Interviewer: The target is ribosome-binding factor A from Candidatus Jorgensenbacteria, or possibly one domain of it, and the binder is a nanobody. Numbering is sequential along each chain, with no antibody scheme.

Target: MRSHHNEKLASVIEHELNLILVRDFNFGGAIVTILDATVSKDNLKARVRLGIIPYIKEVEAFMEIKKREREIRHKILKNTRLRAVPKLFFEIVQEQKTETA

Starting nanobody: QVQLQESGGGLVQAGGSLRLSCTTSGLTGRKYVMSWFRQAPGEEREFVGAISNTTGYTDYADSVKGRFTISRDNAKNTFYLQMNSLKTEDTAVYYCAAGLPYVRGPDEPTDYWGQGTQVTVSS

Modelled complex:
């Protein structure tokens, strides 16, 4: 039961976060993709794994997300039916490669 | 083990200056963003500014832009927050935090925080 609830919560967060990143952020030409989101068993933490292209822009895109982390959480709360939003922890998947030469 | 330690807080008159330090250990060879946050009593923690340890790119909150500057001394593994033209509204506990975009496994923290240092600006 809690596992299925956590999956539904993760799905709501992932969907809304994707809309926020597309609509409200300017990553200076970088493409930021949410690869997955998982929520802890106690619903207090959410782990968000990101893909960012090109590689050289990964850290600056991450900086922008971390700068506005409070705004992101407030927007998720405002735009969903959630009563509380887990603390968001962002990471970049390290397997980013140039896909074409 | 990643550790962050702030220092340099204190009491200063409005219009004065103060320099905070954040000494790091356990981050050698890692890519990360060093941020400063502050929290006044009864308020949420507020972003102040950040620096990339790979590019040196800096960014600041609008409320401190032009007054605060972040810098780094690689030889000392230390980051600085230079605070000029201080206002009573700058009174808060200041925290440094390291954000690690590339963690080594699913259980490694993405964020590390210092203990905080009190800055009090009197009129």
């Amino acid at each position: 039961m809690r596992s299925h609830h956590n999956e539904k919560l993760a799905s709501v967060i992932e969907h809304e976060l994707n809309l926020i990143l597309v609509r409200d952020f300017n990553f200076g030409g970088a493409i930021v993709t949410i690869l997955d989101a998982t929520v802890s068993k106690d619903n207090l933490k959410a782990r968000v794994r990101l893909g960012i292209i090109p590689y050289i822009k990964e850290v600056e895109a991450f900086m922008e997300i971390k700068k506005r982390e409070r705004e992101i959480r407030h927007k998720i709360l405002k735009n969903t039916r959630l009563r509380a939003v887990p603390k968001l922890f962002f990471e970049i998947v390290q397997e980013q490669k140039t896909e074409t030469a | 083990q990643v550790q962050l330690q702030e220092s340099g807080g204190g009491l200063v008159q409005a219009g004065g200056s103060l320099r905070l330090s954040c000494t790091t250990s356990g981050l050698t060879g890692r890519k990360y963003v060093m941020s400063w946050f502050r929290q006044a009593p009864g308020e949420e923690r507020e972003f102040v500014g950040a620096i990339s340890n790979t590019t040196g790119y800096t960014d600041y909150a609008d409320s401190v832009k032009g007054r605060f500057t972040i810098s780094r001394d690689n030889a000392k593994n230390t980051f600085y927050l230079q605070m000029n033209s201080l206002k009573t509204e700058d009174t808060a506990v200041y925290y440094c935090a390291a954000g690690l975009p590339y963690v080594r496994g699913p259980d490694e923290p993405t964020d590390y925080w210092g203990q905080g240092t009190q800055v009090t600006v009197s009129s």

Where is the site?

Designer: It spans the target's helical surface from Y55 to H74 and neighbouring strand residues, including F89 to I92. Every structure and binding outcome here is a computed prediction, not a measurement. Each design is compared with the template, the best so far.

Interviewer: The binder's P101, in CDR3, rests against target F62 and I92 and makes a backbone hydrogen bond with I92. Gain, loss or no change from P101Y?

Designer: A large predicted loss. No reliable binding pose emerges, perhaps because tyrosine is too bulky here.

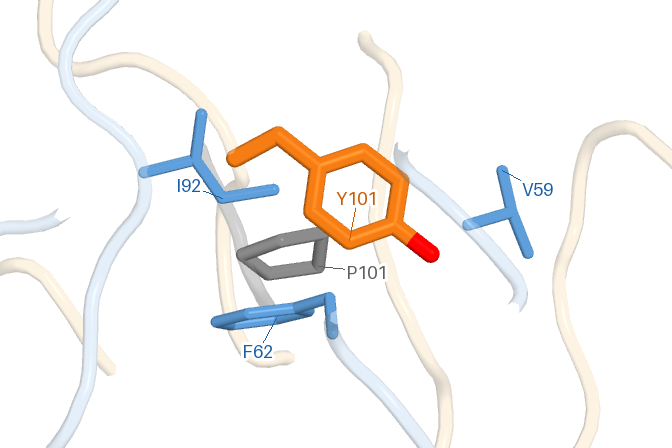
P101Y beside target V59, F62 and I92, with the old side chain gray, the new one orange and target residues blue. In every panel, a dashed line is a polar contact in that particular model; the description keeps to bonds found in a majority of the models.

Interviewer: Now P101R with P106Q, where the backbone of CDR3's P106 hydrogen-bonds to target R47. Does this design gain or lose affinity?

Designer: It is predicted to lose a great deal, with no dependable pose. Arginine may suit the nonpolar patch poorly, and removing two prolines may loosen the loop.

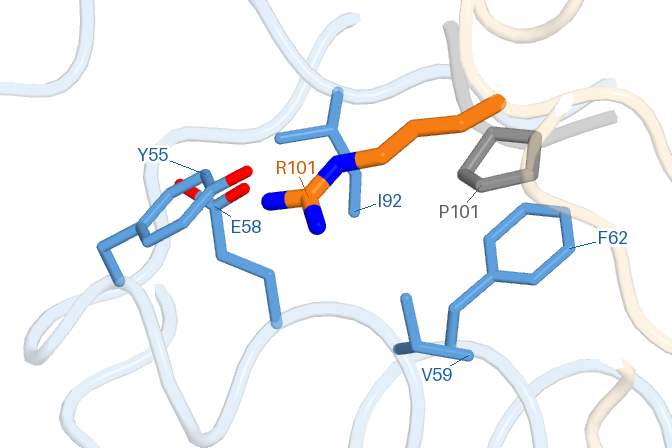
P101R overlaid on the template's pose, near target E58, F62 and I92.

Interviewer: L100 in CDR3 only grazes target F62 and F90. Rate L100K: helps, hurts or neutral?

Designer: It hurts badly in the prediction, leaving the pose uncertain. Such light contacts don't explain that; leucine may support the loop's shape.

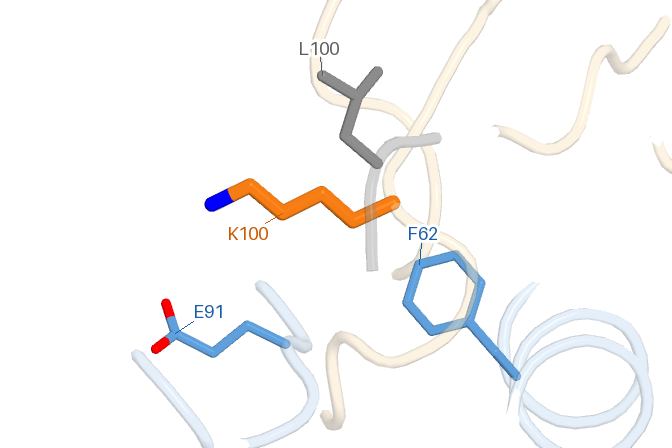
L100K overlaid on the template's pose, near target F62 and E91.

Interviewer: CDR3's E108 just brushes target R47. Does binding get better or worse with E108D?

Designer: Neither, by the prediction, so the template stays. Aspartate keeps the charge and the same marginal contact.

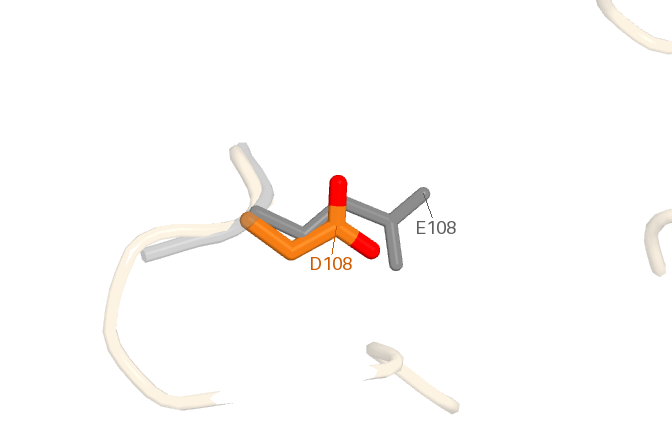
E108D, with no target residue close enough to draw.

Interviewer: Y102 in CDR3 hydrogen-bonds to target E58 and lies against it, I92 and Q94. Does Y102R weaken or strengthen binding?

Designer: It weakens predicted binding. Arginine forms a salt bridge with E58 and still touches I92 and Q94, but that apparently cannot replace the ring's fit against E58.

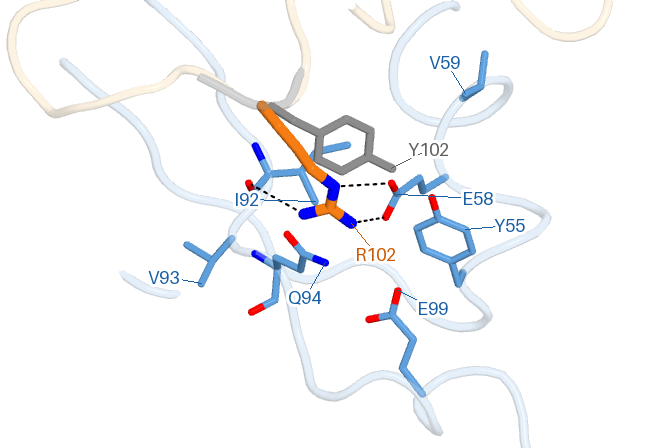
Y102R among target E58, I92 and Q94.

Interviewer: D59 in CDR2 has a salt bridge with target K67 but sits near the like-charged E64. Gain, loss or no change from D59P with P101L?

Designer: A predicted gain, and this becomes the template. P59 trades the bridge for contact with target M63, while L101 keeps proline's contacts and adds V59. Binder T55 also reaches V59, and Y57 hydrogen-bonds to E64. Leucine plausibly fills the nonpolar patch better, though this design cannot separate the two substitutions.

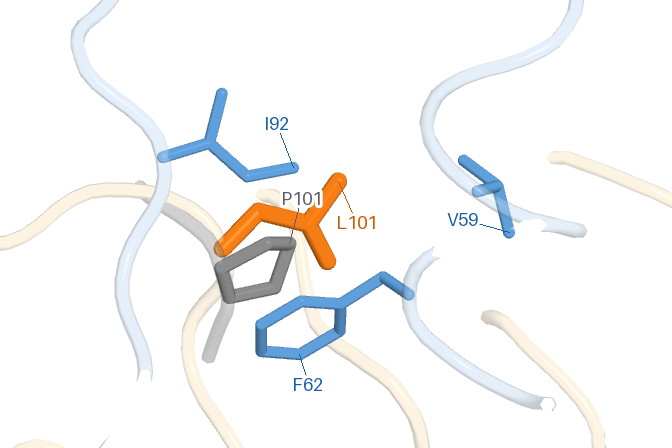
P101L against target V59, F62 and I92.

Interviewer: CDR2's I51 hardly meets target M63, and E108 now has no stable contact. Does I51D with E108N gain or lose affinity?

Designer: It loses heavily in the prediction, and no convincing pose remains. The contacts offer little explanation. This isoleucine usually points into a nanobody's core, where a charge could disturb the fold.

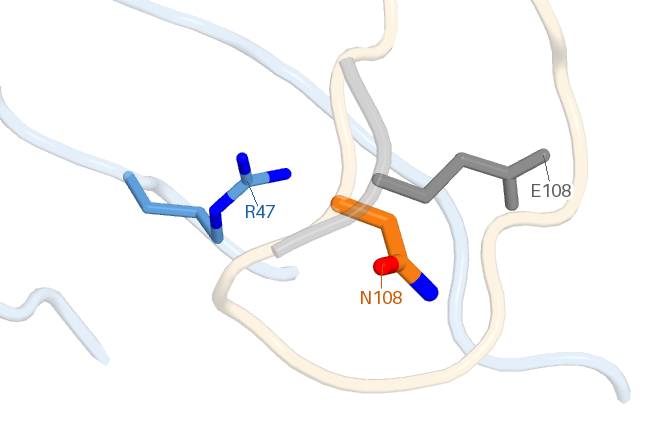
E108N overlaid on the template's pose, near target R47.

Interviewer: K31 in CDR1 hydrogen-bonds to target Y55, and L101 covers V59, F62 and I92. How do you rate K31Y with L101E?

Designer: The pair is predicted to hurt greatly, with no trustworthy pose. Burying glutamate in that nonpolar patch is probably costly, but losing lysine could matter too.

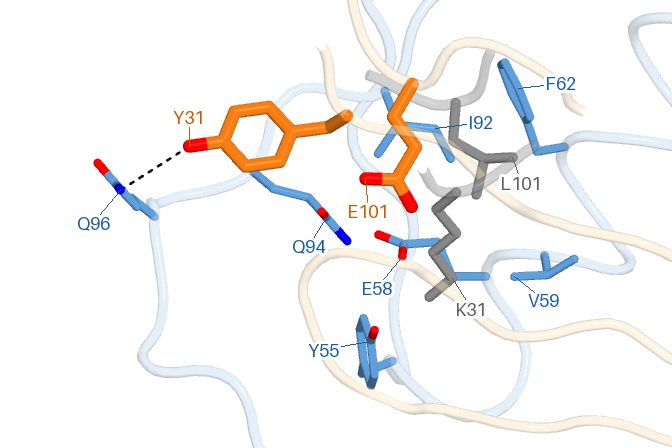
K31Y and L101E near target Y55, V59, F62 and I92.

Interviewer: D111 in CDR3 forms a salt bridge with target K66. Better or worse with D111S?

Designer: Most likely far worse, as the model finds no credible pose. Serine is uncharged, so this single substitution suggests that the charge pair anchors the loop.

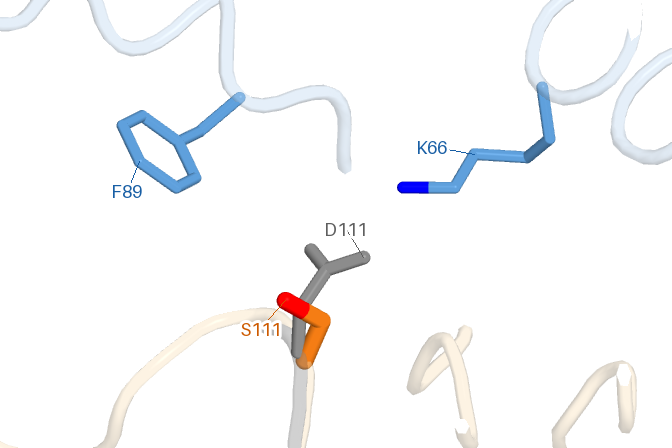
D111S overlaid on the template's pose, near target K66 and F89.

Interviewer: CDR3's G99 scarcely touches target F62, and L101 sits on the nonpolar patch. Does G99D with L101M weaken or strengthen binding?

Designer: It sharply weakens computed binding, despite added contacts. D99 meets F62 and forms a salt bridge with K66, M101 extends to E58, and binder Y102 hydrogen-bonds to Q94. However, D111 loses its bridge to K66, so the two acids may be competing for one lysine.

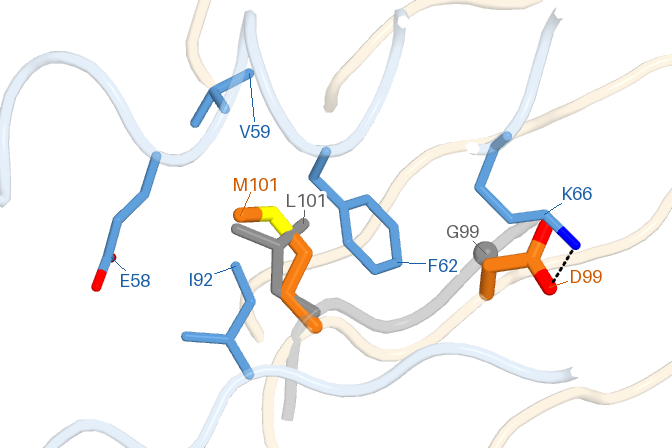
G99D and L101M near target V59, F62, K66 and I92.

Interviewer: At that same lightly touching glycine, is G99F a gain, a loss or no change?

Designer: A predicted gain, giving a new template. F99 lies against target F62 and K66, and binder K31 gains a salt bridge with E58. The ring probably fills empty space along the lysine's hydrocarbon stem without competing for its charge.

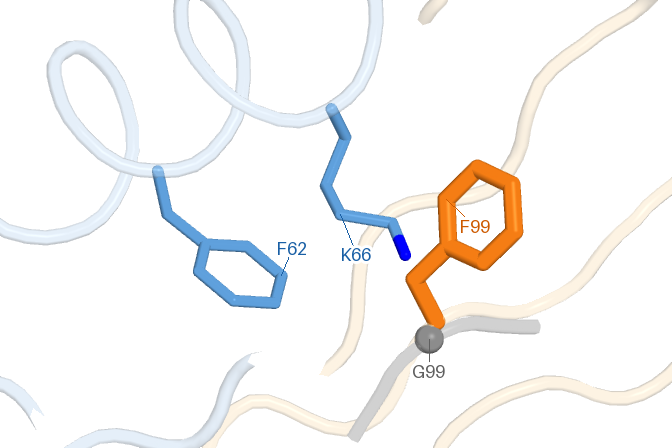
G99F beside target F62 and K66.

Interviewer: The binder's P59 rests on target M63. Does restoring aspartate, P59D, gain or lose affinity?

Designer: It gains predicted affinity and is carried forward. The K67 salt bridge returns, apparently outweighing the nearby E64 charge and the loss of the K31–E58 and Y57–E64 links. That suggests leucine drove the earlier paired gain.

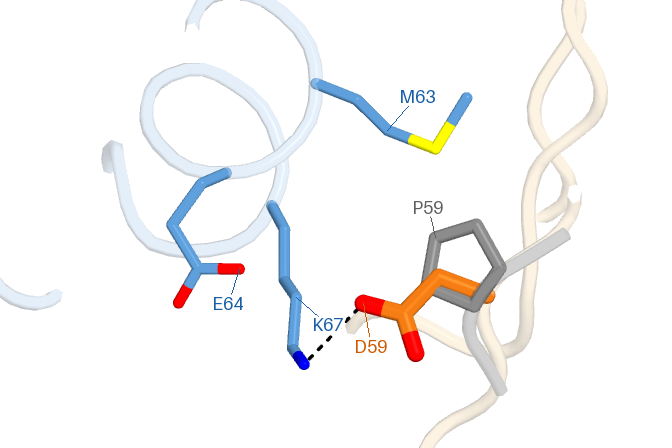
P59D near target M63, E64 and K67.

Interviewer: F99 contacts target F62 and K66, while Y102 engages E58, I92 and Q94. Does F99E with Y102K help, hurt or neither?

Designer: It hurts severely in the model, and the pose shifts. E99 touches M63 and pairs with K66, but K102 only skims E91 and I92. Binder K31, V33 and E44 lose contacts with Y55, F62 and R70 respectively. Again, charges seem to be poor replacements for close-fitting rings, though either substitution could be responsible.

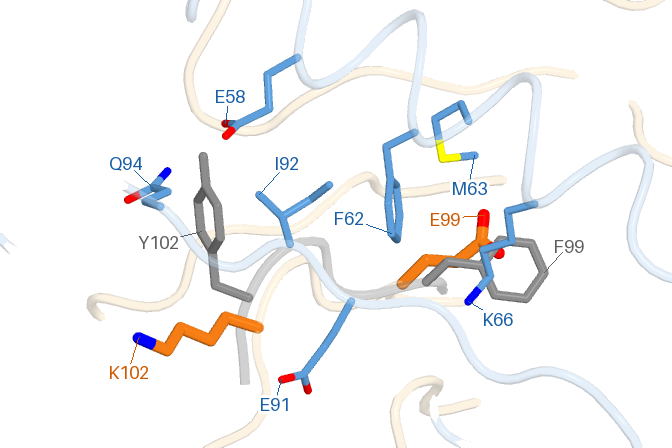
F99E and Y102K near target E58, F62, K66 and I92.

Interviewer: L101 covers its patch, and CDR3's V103 leans on target E91. Better or worse with L101M and V103P?

Designer: Most likely neither, so the template stands. M101 keeps leucine's modelled contacts and adds E58, and P103 still meets E91. Small gains and losses elsewhere seem to cancel. Methionine looks tolerable, which points toward G99D as the trouble in its earlier pairing.

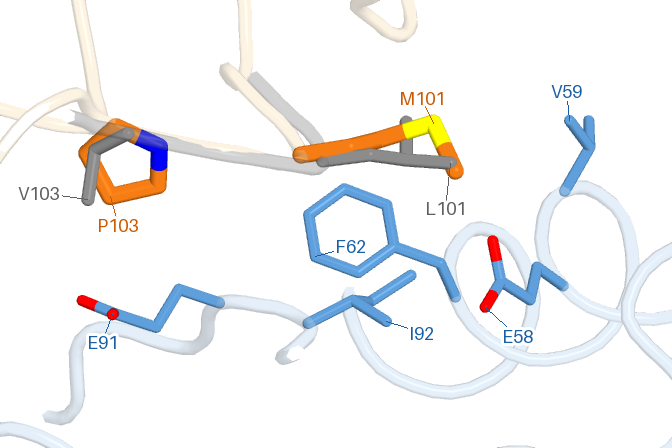
L101M and V103P near target V59, F62, E91 and I92.

Interviewer: CDR1's V33 touches target F62 and M63, and D59 pairs with K67. Does V33M with D59W weaken or strengthen binding?

Designer: It weakens predicted binding greatly. M33 adds target V59, and W59 lies on E60 and M63 with no salt bridge. Binder Y57 loses M63, F99 loses F62 and V103 loses E91, so the added bulk may displace well-placed neighbours.

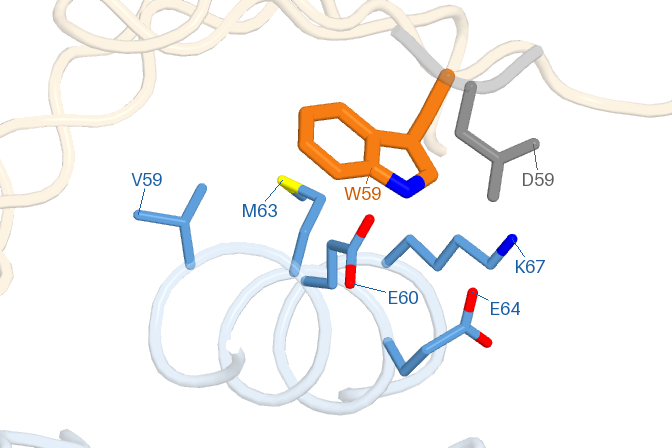
D59W near target E60, M63 and K67.

Interviewer: Given leucine's contacts with target V59, F62 and I92, is L101N a gain, a loss or no change?

Designer: A predicted loss. Asparagine keeps F62, I92 and the backbone hydrogen bond but misses V59, and binder V103 loses E91. Although similar in size, a polar amide probably suits this patch less well.

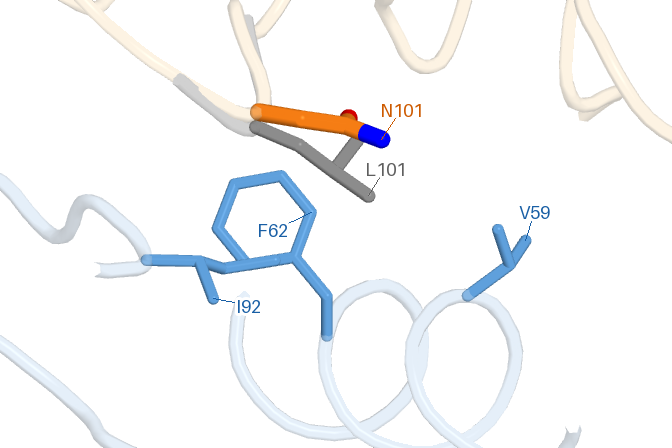
L101N beside target V59, F62 and I92.

Interviewer: Which design is best overall?

Designer: The one carrying G99F and P101L, with D59 restored. It is predicted to bind far better than the start, with a confidently modelled interface.

Its sequence: QVQLQESGGGLVQAGGSLRLSCTTSGLTGRKYVMSWFRQAPGEEREFVGAISNTTGYTDYADSVKGRFTISRDNAKNTFYLQMNSLKTEDTAVYYCAAFLLYVRGPDEPTDYWGQGTQVTVSS

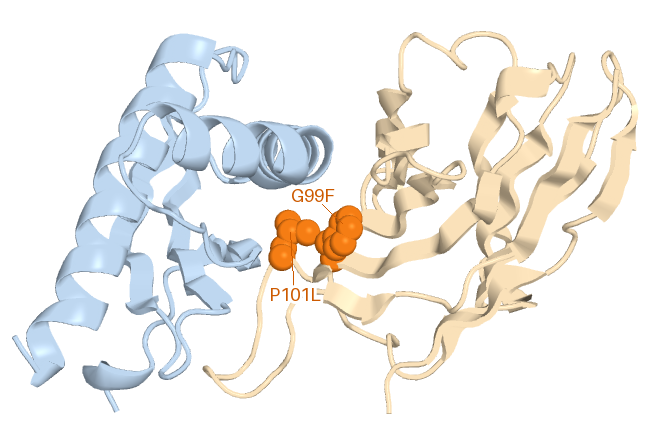
The final complex, with the target pale blue, the binder pale orange and the side chains that differ from the start as orange spheres.

Interviewer: So what does this target want from a binder?

Designer: The predictions favor nonpolar coverage around target F62, with charge pairs alongside. On the binder, that means phenylalanine at 99, leucine or perhaps methionine at 101, and tyrosine at 102 against target E58 and I92. They also favor D111 paired with target K66, D59 paired with K67, and keeping L100 despite its slight contact.

They disfavor polar, charged or aromatic side chains at 101, acids at 99, positive charges at 100 or 102, and added bulk at 33 and 59 together, though several of those lessons rest on paired substitutions. A new salt bridge does not appear to pay when it costs good packing or an existing charge pair.